A binder for this site has to satisfy two kinds of chemistry at once. The surface offers a greasy strip of leucine and isoleucine, but lysines and arginines crowd around it, and glutamines and exposed backbone groups ask for hydrogen bonds. The target is the ParB/Srx family N-terminal domain-containing protein from Pelosinus baikalensis, possibly one domain of it. The binder is a minibinder of 72 residues. Structures here are modelled, and computation, not experiment, judges whether a change strengthens, weakens or keeps binding. Whether any of these designs really binds is unknown.

Target sequence: MSEFTVSGVPVHCAYNDLADITTLIPNPRNPNQHPQKQIELLAKIIKSQGWRAPITVSTRSGFVVRGHGRLLAAQFLGVGQIPVDRQDYATEAEEWADLIADNRIA

Starting design, the first template: SNDDYMSDDDIAKEIVELFKDNGLPEDFKNATLEEIKDAMSNSSFFSDLAEYLEEQYKGSIEEFLEKIKKYL

The predicted pose of the binder on its target:
Amino acid sequence: MSEFTVSGVPVHCAYNDLADITTLIPNPRNPNQHPQKQIELLAKIIKSQGWRAPITVSTRSGFVVRGHGRLLAAQFLGVGQIPVDRQDYATEAEEWADLIADNRIA
Amino acid sequence: SNDDYMSDDDIAKEIVELFKDNGLPEDFKNATLEEIKDAMSNSSFFSDLAEYLEEQYKGSIEEFLEKIKKYL
Repeated sequence: MSEFTVSGVPVHCAYNDLADITTLIPNPRNPNQHPQKQIELLAKIIKSQGWRAPITVSTRSGFVVRGHGRLLAAQFLGVGQIPVDRQDYATEAEEWADLIADNRIA
Repeated sequence: SNDDYMSDDDIAKEIVELFKDNGLPEDFKNATLEEIKDAMSNSSFFSDLAEYLEEQYKGSIEEFLEKIKKYL
């Protein structure tokens, strides 16, 4: 039984678009560091397990909201397309709140 | 085919190596699960892994954190 893949990486998550990775723009106010060794590990995991969550992109700003590290990992892997979930946010404040809340292990 | 498959144990071991490479405090070996969870959640350095763990292990994160602690 063959797996569904995008750019050679299995996809196991819901998504509403497949984006060319060159069109994705990190939020310029993203406060997190992205150490190279962490990105390399994440890339290794994604290649092994596939995409388990899409990258979230804001329709209002055009910026990445969730998955800045996953974007960098995809760049490291050299993939051309990735699954994204384009979401509406009513305000910049709502979008920002979602961006900073994403770092919390519950 | 999935020749490069990583088990949860493999992932935990790699995370531990990443901790070691960043000069992880020796006291982390004696940390509680809550202390490990808080350190990862509040670290700008580990934010990408924290995001991954939240998505991958929703509902069972404590079980995965035990594996990290096992390999510290």

On the target, Leu41, Leu42 and Ile45 form the greasy strip, with Lys37, Lys44 and Lys47 nearby. Arg52 and Arg70 add more positive charge, and Ile105 offers a second nonpolar patch. The template meets the strip mainly with helices 1 and 3, and Ile105 with helices 2, 3 and 4.

Mutant 1: Glu14Val/Asp48Asn

Two acidic residues become uncharged, one in helix 1 and one at the start of helix 3. How does the template respond?

Prediction: predicted affinity decreases sharply, and the template stays. Glu14 packs on target Leu41, while Asp48 hydrogen-bonds to target His34 and to the backbone of Gly69. The mutant has no reliable modelled pose, so its new contacts can't be read. Losing two negative charges beside a lysine-rich surface is a plausible cause, though the two replacements can't be separated.

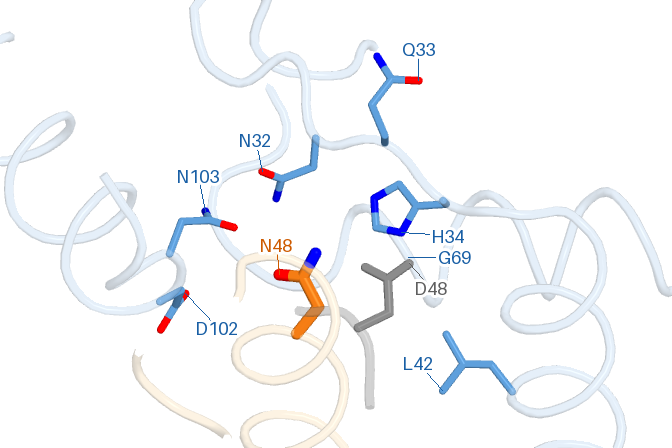
Asp48Asn, with the old side chain gray, the new one orange, and target residues including His34, Gly69 and Asp102 blue. The close-ups each come from a single predicted structure, whose polar contacts are dashed; some don't hold up in repeat predictions, and the text doesn't count them.

Mutant 2: Lys37Leu/Leu49Gln

Helix 2 swaps a charge for a nonpolar chain, and helix 3 does the reverse in kind, nonpolar to polar. What follows?

Prediction: a sharp decrease in predicted affinity; the template is kept. Lys37 packs on target Ile105 and hydrogen-bonds to the backbone of Ala106. Leu49 packs on target Gln38 and Leu41, and its backbone hydrogen-bonds to Gln38. The model doesn't settle on a placement for the mutant. Polar glutamine probably suits the leucine strip poorly, but Lys37Leu may share the blame.

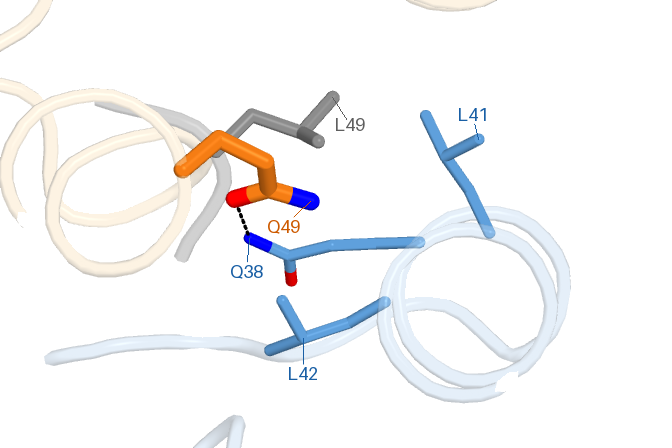
Leu49Gln beside target Gln38, Leu41 and Leu42.

Mutant 3: Leu49Ala/Ile61Thr

Here both replacements shrink a nonpolar side chain, in helices 3 and 4. Does the template tolerate it?

Prediction: predicted affinity decreases, so neither replacement is carried forward. In the template, Leu49 covers target Gln38 and Leu41, and Ile61 packs on target Ile105. With no dependable pose for the mutant, the likeliest reading is lost nonpolar surface, at one position or both.

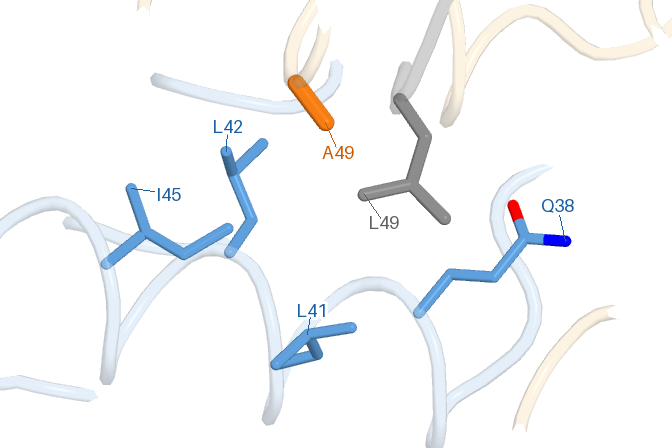
Leu49Ala beside target Gln38, Leu41, Leu42 and Ile45.

Mutant 4: Tyr5Asn/Ala50Leu

The N-terminal loop loses an aromatic ring, while helix 3 gains bulk. Which way does the prediction move?

Prediction: predicted affinity decreases, and the template stands. Tyr5 only grazes target Ser48, whereas Ala50 packs on target Ile105. The larger leucine may crowd that small contact, but the mutant's pose is too uncertain to show it, and Tyr5Asn could contribute.

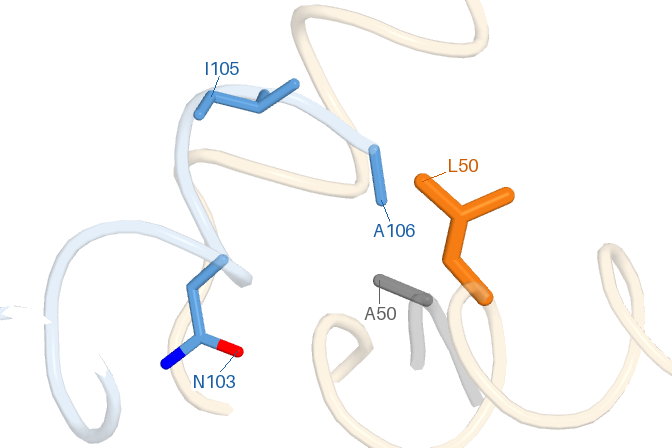
Ala50Leu beside target Asn103, Ile105 and Ala106.

Mutant 5: Tyr52Glu/Leu53Ser

Two neighbors in helix 3 turn from largely nonpolar to polar. What is the effect?

Prediction: predicted affinity decreases sharply; the template is unchanged. Tyr52 packs on target Leu42 and Ile45, and Leu53 has only a marginal contact with target Ile105. No convincing pose emerges for the mutant. Placing a charge where an aromatic ring covers nonpolar residues is the probable problem, although Leu53Ser is not ruled out.

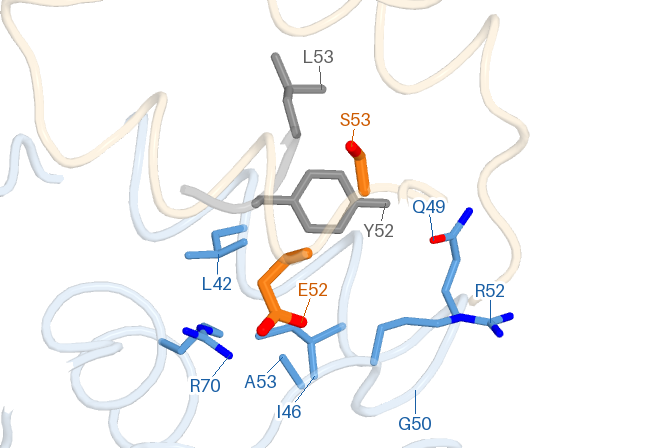
Tyr52Glu and Leu53Ser laid onto the earlier design's pose, near target Leu42, Ile46, Arg52 and Ala53.

Mutant 6: Glu14Phe/Asp21Asn

Helix 1 loses two negative charges, and one of them gives way to an aromatic ring. Is the ring a fair exchange?

Prediction: no, predicted affinity decreases sharply and the template remains. Glu14 packs on target Leu41, and Asp21 forms a salt bridge with target Lys37. The mutant can't be placed with confidence. Asparagine cannot keep a salt bridge, and phenylalanine brings no charge to the lysine-rich surface; either loss could matter.

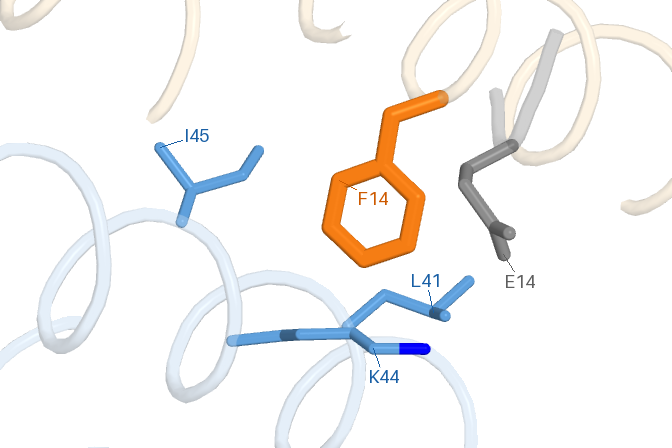
Glu14Phe beside target Leu41, Lys44 and Ile45.

Mutant 7: Glu14Trp/Gln56Tyr

Both replacements introduce large aromatic side chains, in helix 1 and near the end of helix 3. Do they help?

Prediction: predicted affinity decreases sharply, leaving the template in place. Glu14 sits on target Leu41; Gln56 hydrogen-bonds to target Gln49 and packs on Arg52. The mutant's interface is not resolved. The loss of Glu14's charge is again a reasonable suspect, but Gln56Tyr is untested alone.

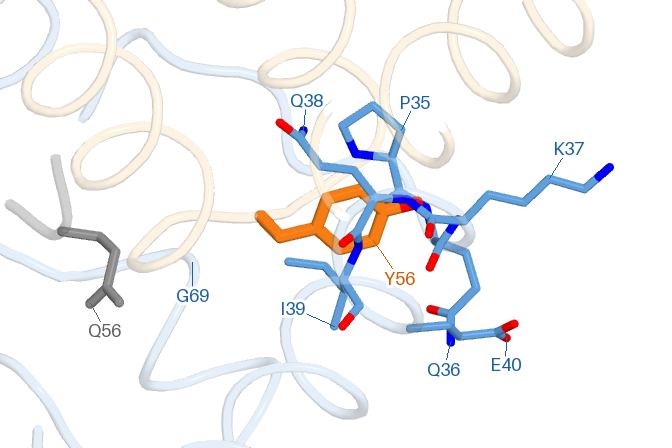
Gln56Tyr laid onto the earlier design's pose, with target residues including Pro35, Lys37, Gln38 and Gly69.

Mutant 8: Tyr5Ser/Met6Thr

The N-terminal loop trades two large side chains for small polar ones. What happens to the template's grip?

Prediction: predicted affinity decreases, and both replacements are dropped. Met6 packs on target Lys44 and Ser48, and its backbone hydrogen-bonds to Ser48 and Gln49; Tyr5 contributes little contact. The modelled mutant gives no clear interface. Threonine offers less nonpolar surface than methionine, which may weaken this end.

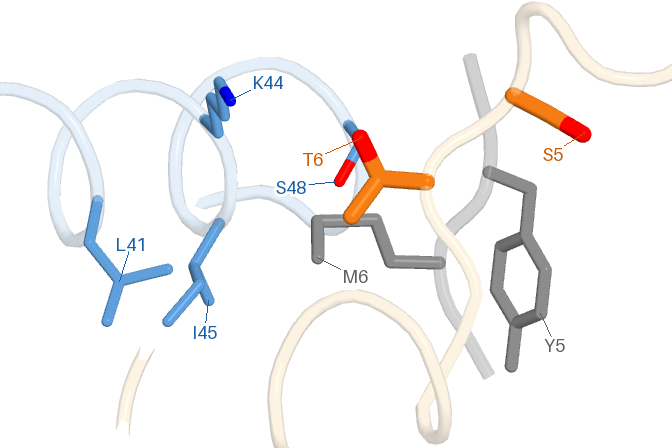
Met6Thr and Tyr5Ser beside target Leu41, Lys44, Ile45 and Ser48.

Mutant 9: Asn2Ala/Leu18Arg

A loop residue is trimmed, and helix 1 gains a positive charge facing a surface already rich in them. Is this costly?

Prediction: predicted affinity is essentially unchanged, and the template is retained. Asn2 loses a slight contact with target Ser48. Leu18 packs on target Lys37 and Gln38, while Arg18 packs on Leu41 instead. Asp21's salt bridge with target Lys37 and Asp48's bond to the Gly69 backbone disappear, but Leu49 gains packing on Leu42. These gains and losses may offset one another.

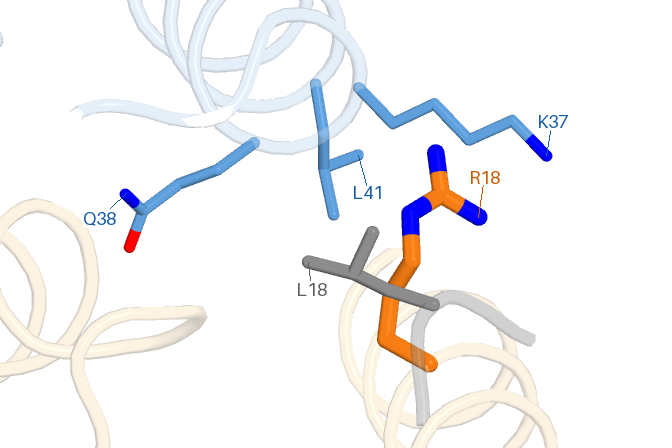
Leu18Arg beside target Lys37, Gln38 and Leu41.

Mutant 10: Glu54Pro/Glu55Asp

Helix 3 receives a proline and, next to it, a shorter acid. How does it fare?

Prediction: predicted affinity decreases; the template continues. Glu54 hydrogen-bonds to the backbone of target Ala106, and Glu55 lies at the edge of contact with Ala53. The model is unsure of the mutant's pose. Proline tends to disrupt a helix and cannot replace glutamate's hydrogen bond, so it is the likelier cause, but not an isolated one.

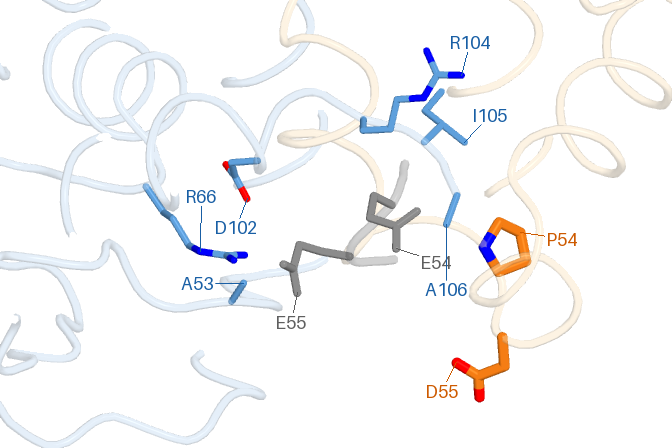
Glu54Pro and Glu55Asp laid onto the earlier design's pose, near target Ala53, Arg104, Ile105 and Ala106.

Mutant 11: Leu49His/Ile61Tyr

Both replacements put rings where branched nonpolar chains were, in helices 3 and 4. Do the rings serve as well?

Prediction: predicted affinity decreases, so the template holds. Leu49 packs on target Gln38 and Leu41, and Ile61 on target Ile105. What the new rings touch is unclear. Histidine is more polar than leucine and probably fits the strip less well; the share due to Ile61Tyr is unknown.

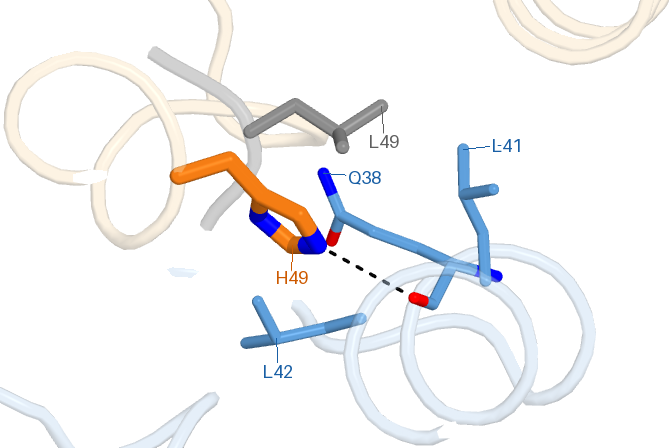
Leu49His beside target Gln38, Leu41 and Leu42.

Mutant 12: Met40Arg/Glu55Gln

Helix 2 gains a positive charge and helix 3 loses a negative one. Can residues at the fringe of the interface matter?

Prediction: predicted affinity decreases, and the template is not replaced. Met40 only skims target Ile105, and Glu55 only skims Ala53. Both replacements shift the binder's charge toward positive, which may suit this positively charged surface badly. The slight contacts alone don't explain the drop.

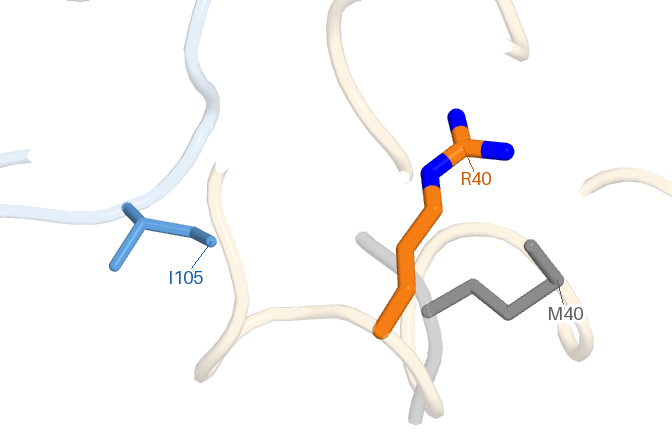
Met40Arg beside target Ile105.

Mutant 13: Asp21Pro/Leu49Phe

Helix 1 gives up an acid for proline, and helix 3 swaps leucine for a larger nonpolar ring. What is the balance?

Prediction: predicted affinity stays about level; the template is kept. Pro21 has no steady contact, so the salt bridge with target Lys37 is gone. Phe49 packs on target Leu42 and Ile45 in place of Leu49's contacts with Gln38 and Leu41, while Leu18 gains Leu41. Phenylalanine's nonpolar bulk may compensate for the lost charge pair.

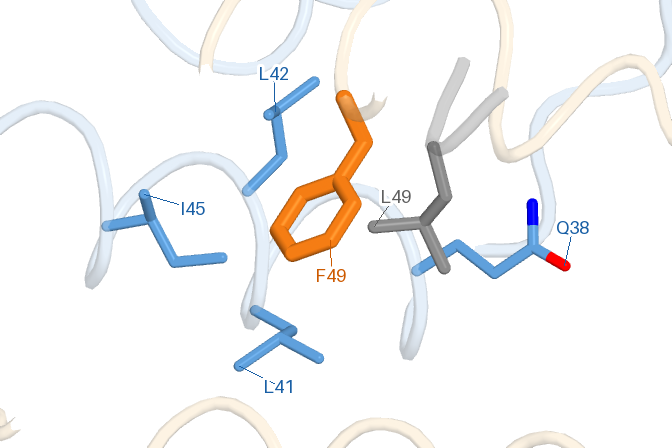
Leu49Phe beside target Gln38, Leu41, Leu42 and Ile45.

Mutant 14: Glu14Phe/Phe45Ile

An aromatic ring enters helix 1 as another leaves the loop before helix 3. Does the trade pay?

Prediction: predicted affinity decreases sharply, and the template survives. Glu14 packs on target Leu41; Phe45 packs on target Pro35, with a backbone hydrogen bond to Gln38. The mutant's contacts remain undefined. Loss of Glu14's charge may again be involved, so the result says little about Phe45 itself.

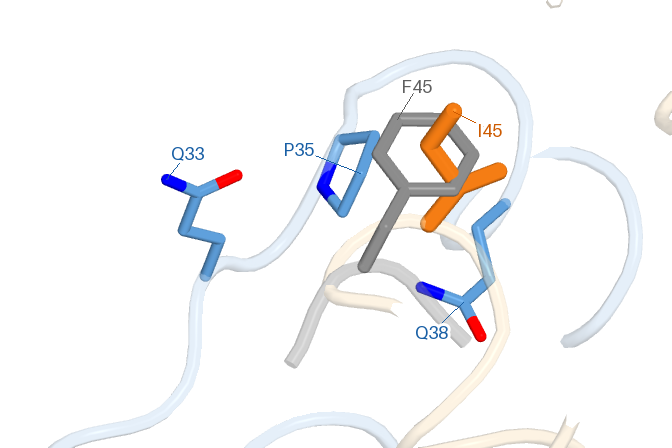
Phe45Ile laid onto the earlier design's pose, near target Gln33, Pro35 and Gln38.

Mutant 15: Tyr5Thr/Leu49Tyr

Position 49 now receives a ring with a hydroxyl, while the N-terminal loop loses one. What does the model say?

Prediction: predicted affinity decreases, with no change of template. Leu49 covers target Gln38 and Leu41; Tyr5 brushes Ser48. No firm pose is available for the mutant. Tyrosine's polar hydroxyl may be unwelcome at the nonpolar strip, but Tyr5Thr might also contribute.

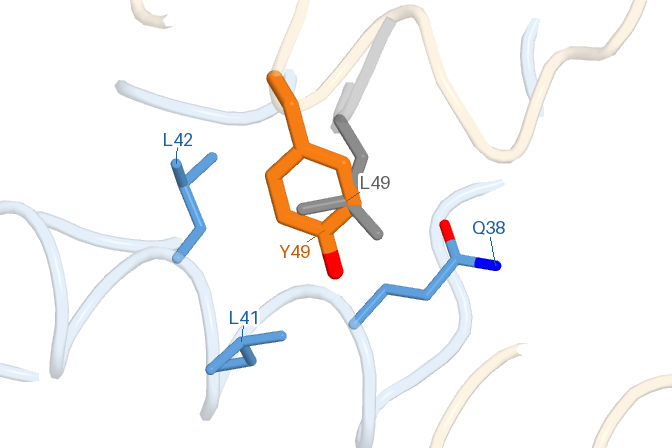
Leu49Tyr beside target Gln38, Leu41 and Leu42.

Mutant 16: Asp4Glu/Ser41Phe

The N-terminal loop keeps its charge on a longer chain, and helix 2 exchanges a small polar residue for an aromatic one. What changes?

Prediction: predicted affinity increases greatly, and this mutant becomes the template. Glu4 still lightly touches target Lys47 and Ser48. Ser41 gives up packing on target Arg104 and a hydrogen bond to the Ile105 backbone; Phe41 merely grazes Ile105. Elsewhere, Ser47's backbone and Asp48 gain hydrogen bonds to Gln38, and Leu49 reaches Leu42, though Asp48 loses its bond to the Gly69 backbone. The gains around Gln38 may help, but the contacts at the changed positions don't explain so large a rise.

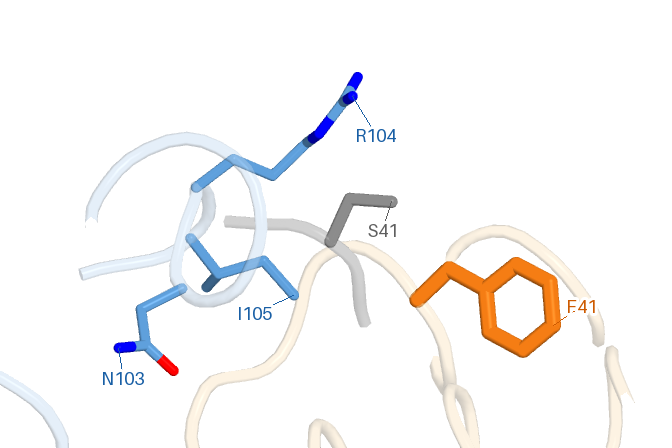
Ser41Phe beside target Asn103, Arg104 and Ile105.

Mutant 17: Glu14Val/Ser44Asn

Starting from the new template, helix 1 loses an acid and the loop before helix 3 gets a larger polar residue. Does the template absorb this?

Prediction: predicted affinity decreases sharply, and the template stays as it is. Glu14 now forms a salt bridge with target Lys44 besides packing on Leu41; Ser44 barely reaches target Gln33. The mutant lacks a credible pose. Valine cannot form that salt bridge, a likely cost, though Ser44Asn is not excluded.

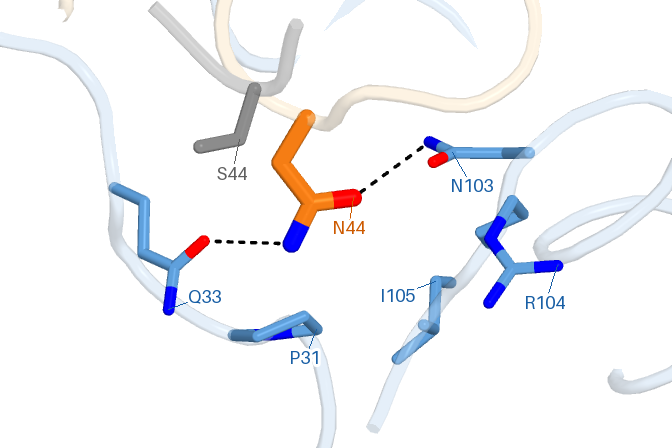
Ser44Asn beside target Pro31, Gln33, Asn103, Arg104 and Ile105.

Mutant 18: Phe45Glu/Gln56Leu

The loop loses an aromatic ring for an acid, while helix 3 loses a polar group for a nonpolar chain. Where does this lead?

Prediction: predicted affinity increases, and both replacements enter the template. Glu45 still packs on target Pro35; its backbone bond to Gln38 is lost, but Ser44's backbone gains one. Leu56 gives up hydrogen bonds to target Gln49 and Arg52 yet still packs on both. Added negative charge may suit the positive surface, but the contacts don't show which replacement helps.

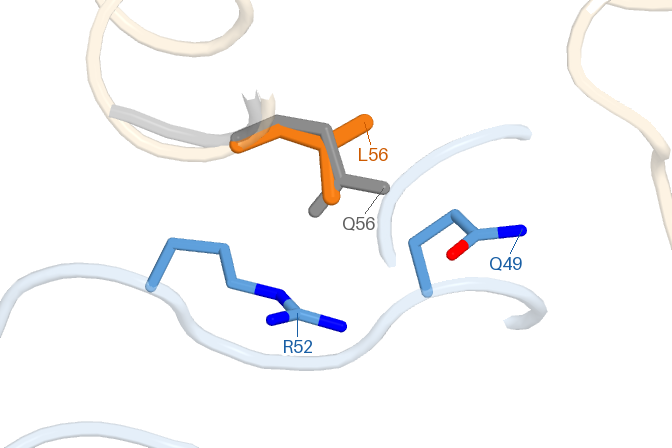
Gln56Leu beside target Gln49 and Arg52.

Mutant 19: Asp21Glu/Asp38Glu

Two aspartates, in helices 1 and 2, each gain length but keep their charge. Is the difference noticeable?

Prediction: predicted affinity is nearly the same, and the template is not updated. Glu21 keeps the salt bridge with target Lys37, and position 38 has no steady contact before or after. Ser44 gains packing on target Gln33 and Glu55 on Arg52, while Phe41 loses Ile105. Preserved charge fits the small effect.

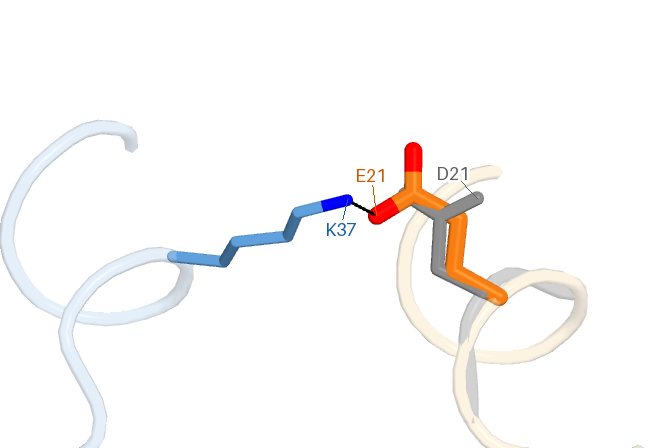
Asp21Glu beside target Lys37.

The overall best is mutant 18, the starting design with Asp4Glu, Ser41Phe, Phe45Glu and Gln56Leu. Its predicted affinity is far above the start's, and its modelled interface is confident.

Final design: SNDEYMSDDDIAKEIVELFKDNGLPEDFKNATLEEIKDAMFNSSEFSDLAEYLEELYKGSIEEFLEKIKKYL

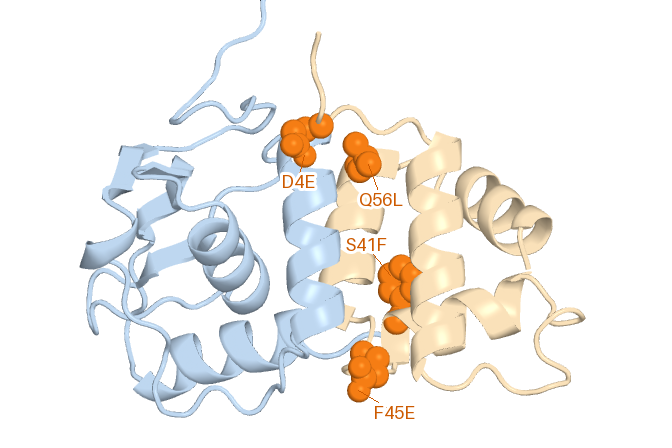
The whole final complex, with the target pale blue, the binder pale orange, and the side chains that differ from the start as orange spheres.

What this target wants from a binder

The predictions favor a nonpolar core ringed by negative charge. At position 49, leucine is the safest choice against target Leu41 and Leu42. Phenylalanine holds level alongside Asp21Pro, while alanine, glutamine, histidine and tyrosine all accompany decreases. Tyr52 covers Leu42 and Ile45, and a charge there looks unwise. Met6 and Leu18 add nonpolar contact, though arginine at 18 is tolerated in one pairing.

Keep an acid at position 14, near target Lys44: valine, phenylalanine and tryptophan all come with sharp decreases, always beside a second replacement. Asp48 offers hydrogen bonds to His34 and Gln38, and Glu51 a salt bridge to Arg70. An acid at 21 can pair with Lys37, but that pairing doesn't seem essential.

Phe41, Glu45 and Leu56 belong to the favored design, as does Glu4, but their separate contributions are unresolved. Avoid proline within helix 3 and added positive charge near Ile105, with the caution that both warnings come from paired replacements.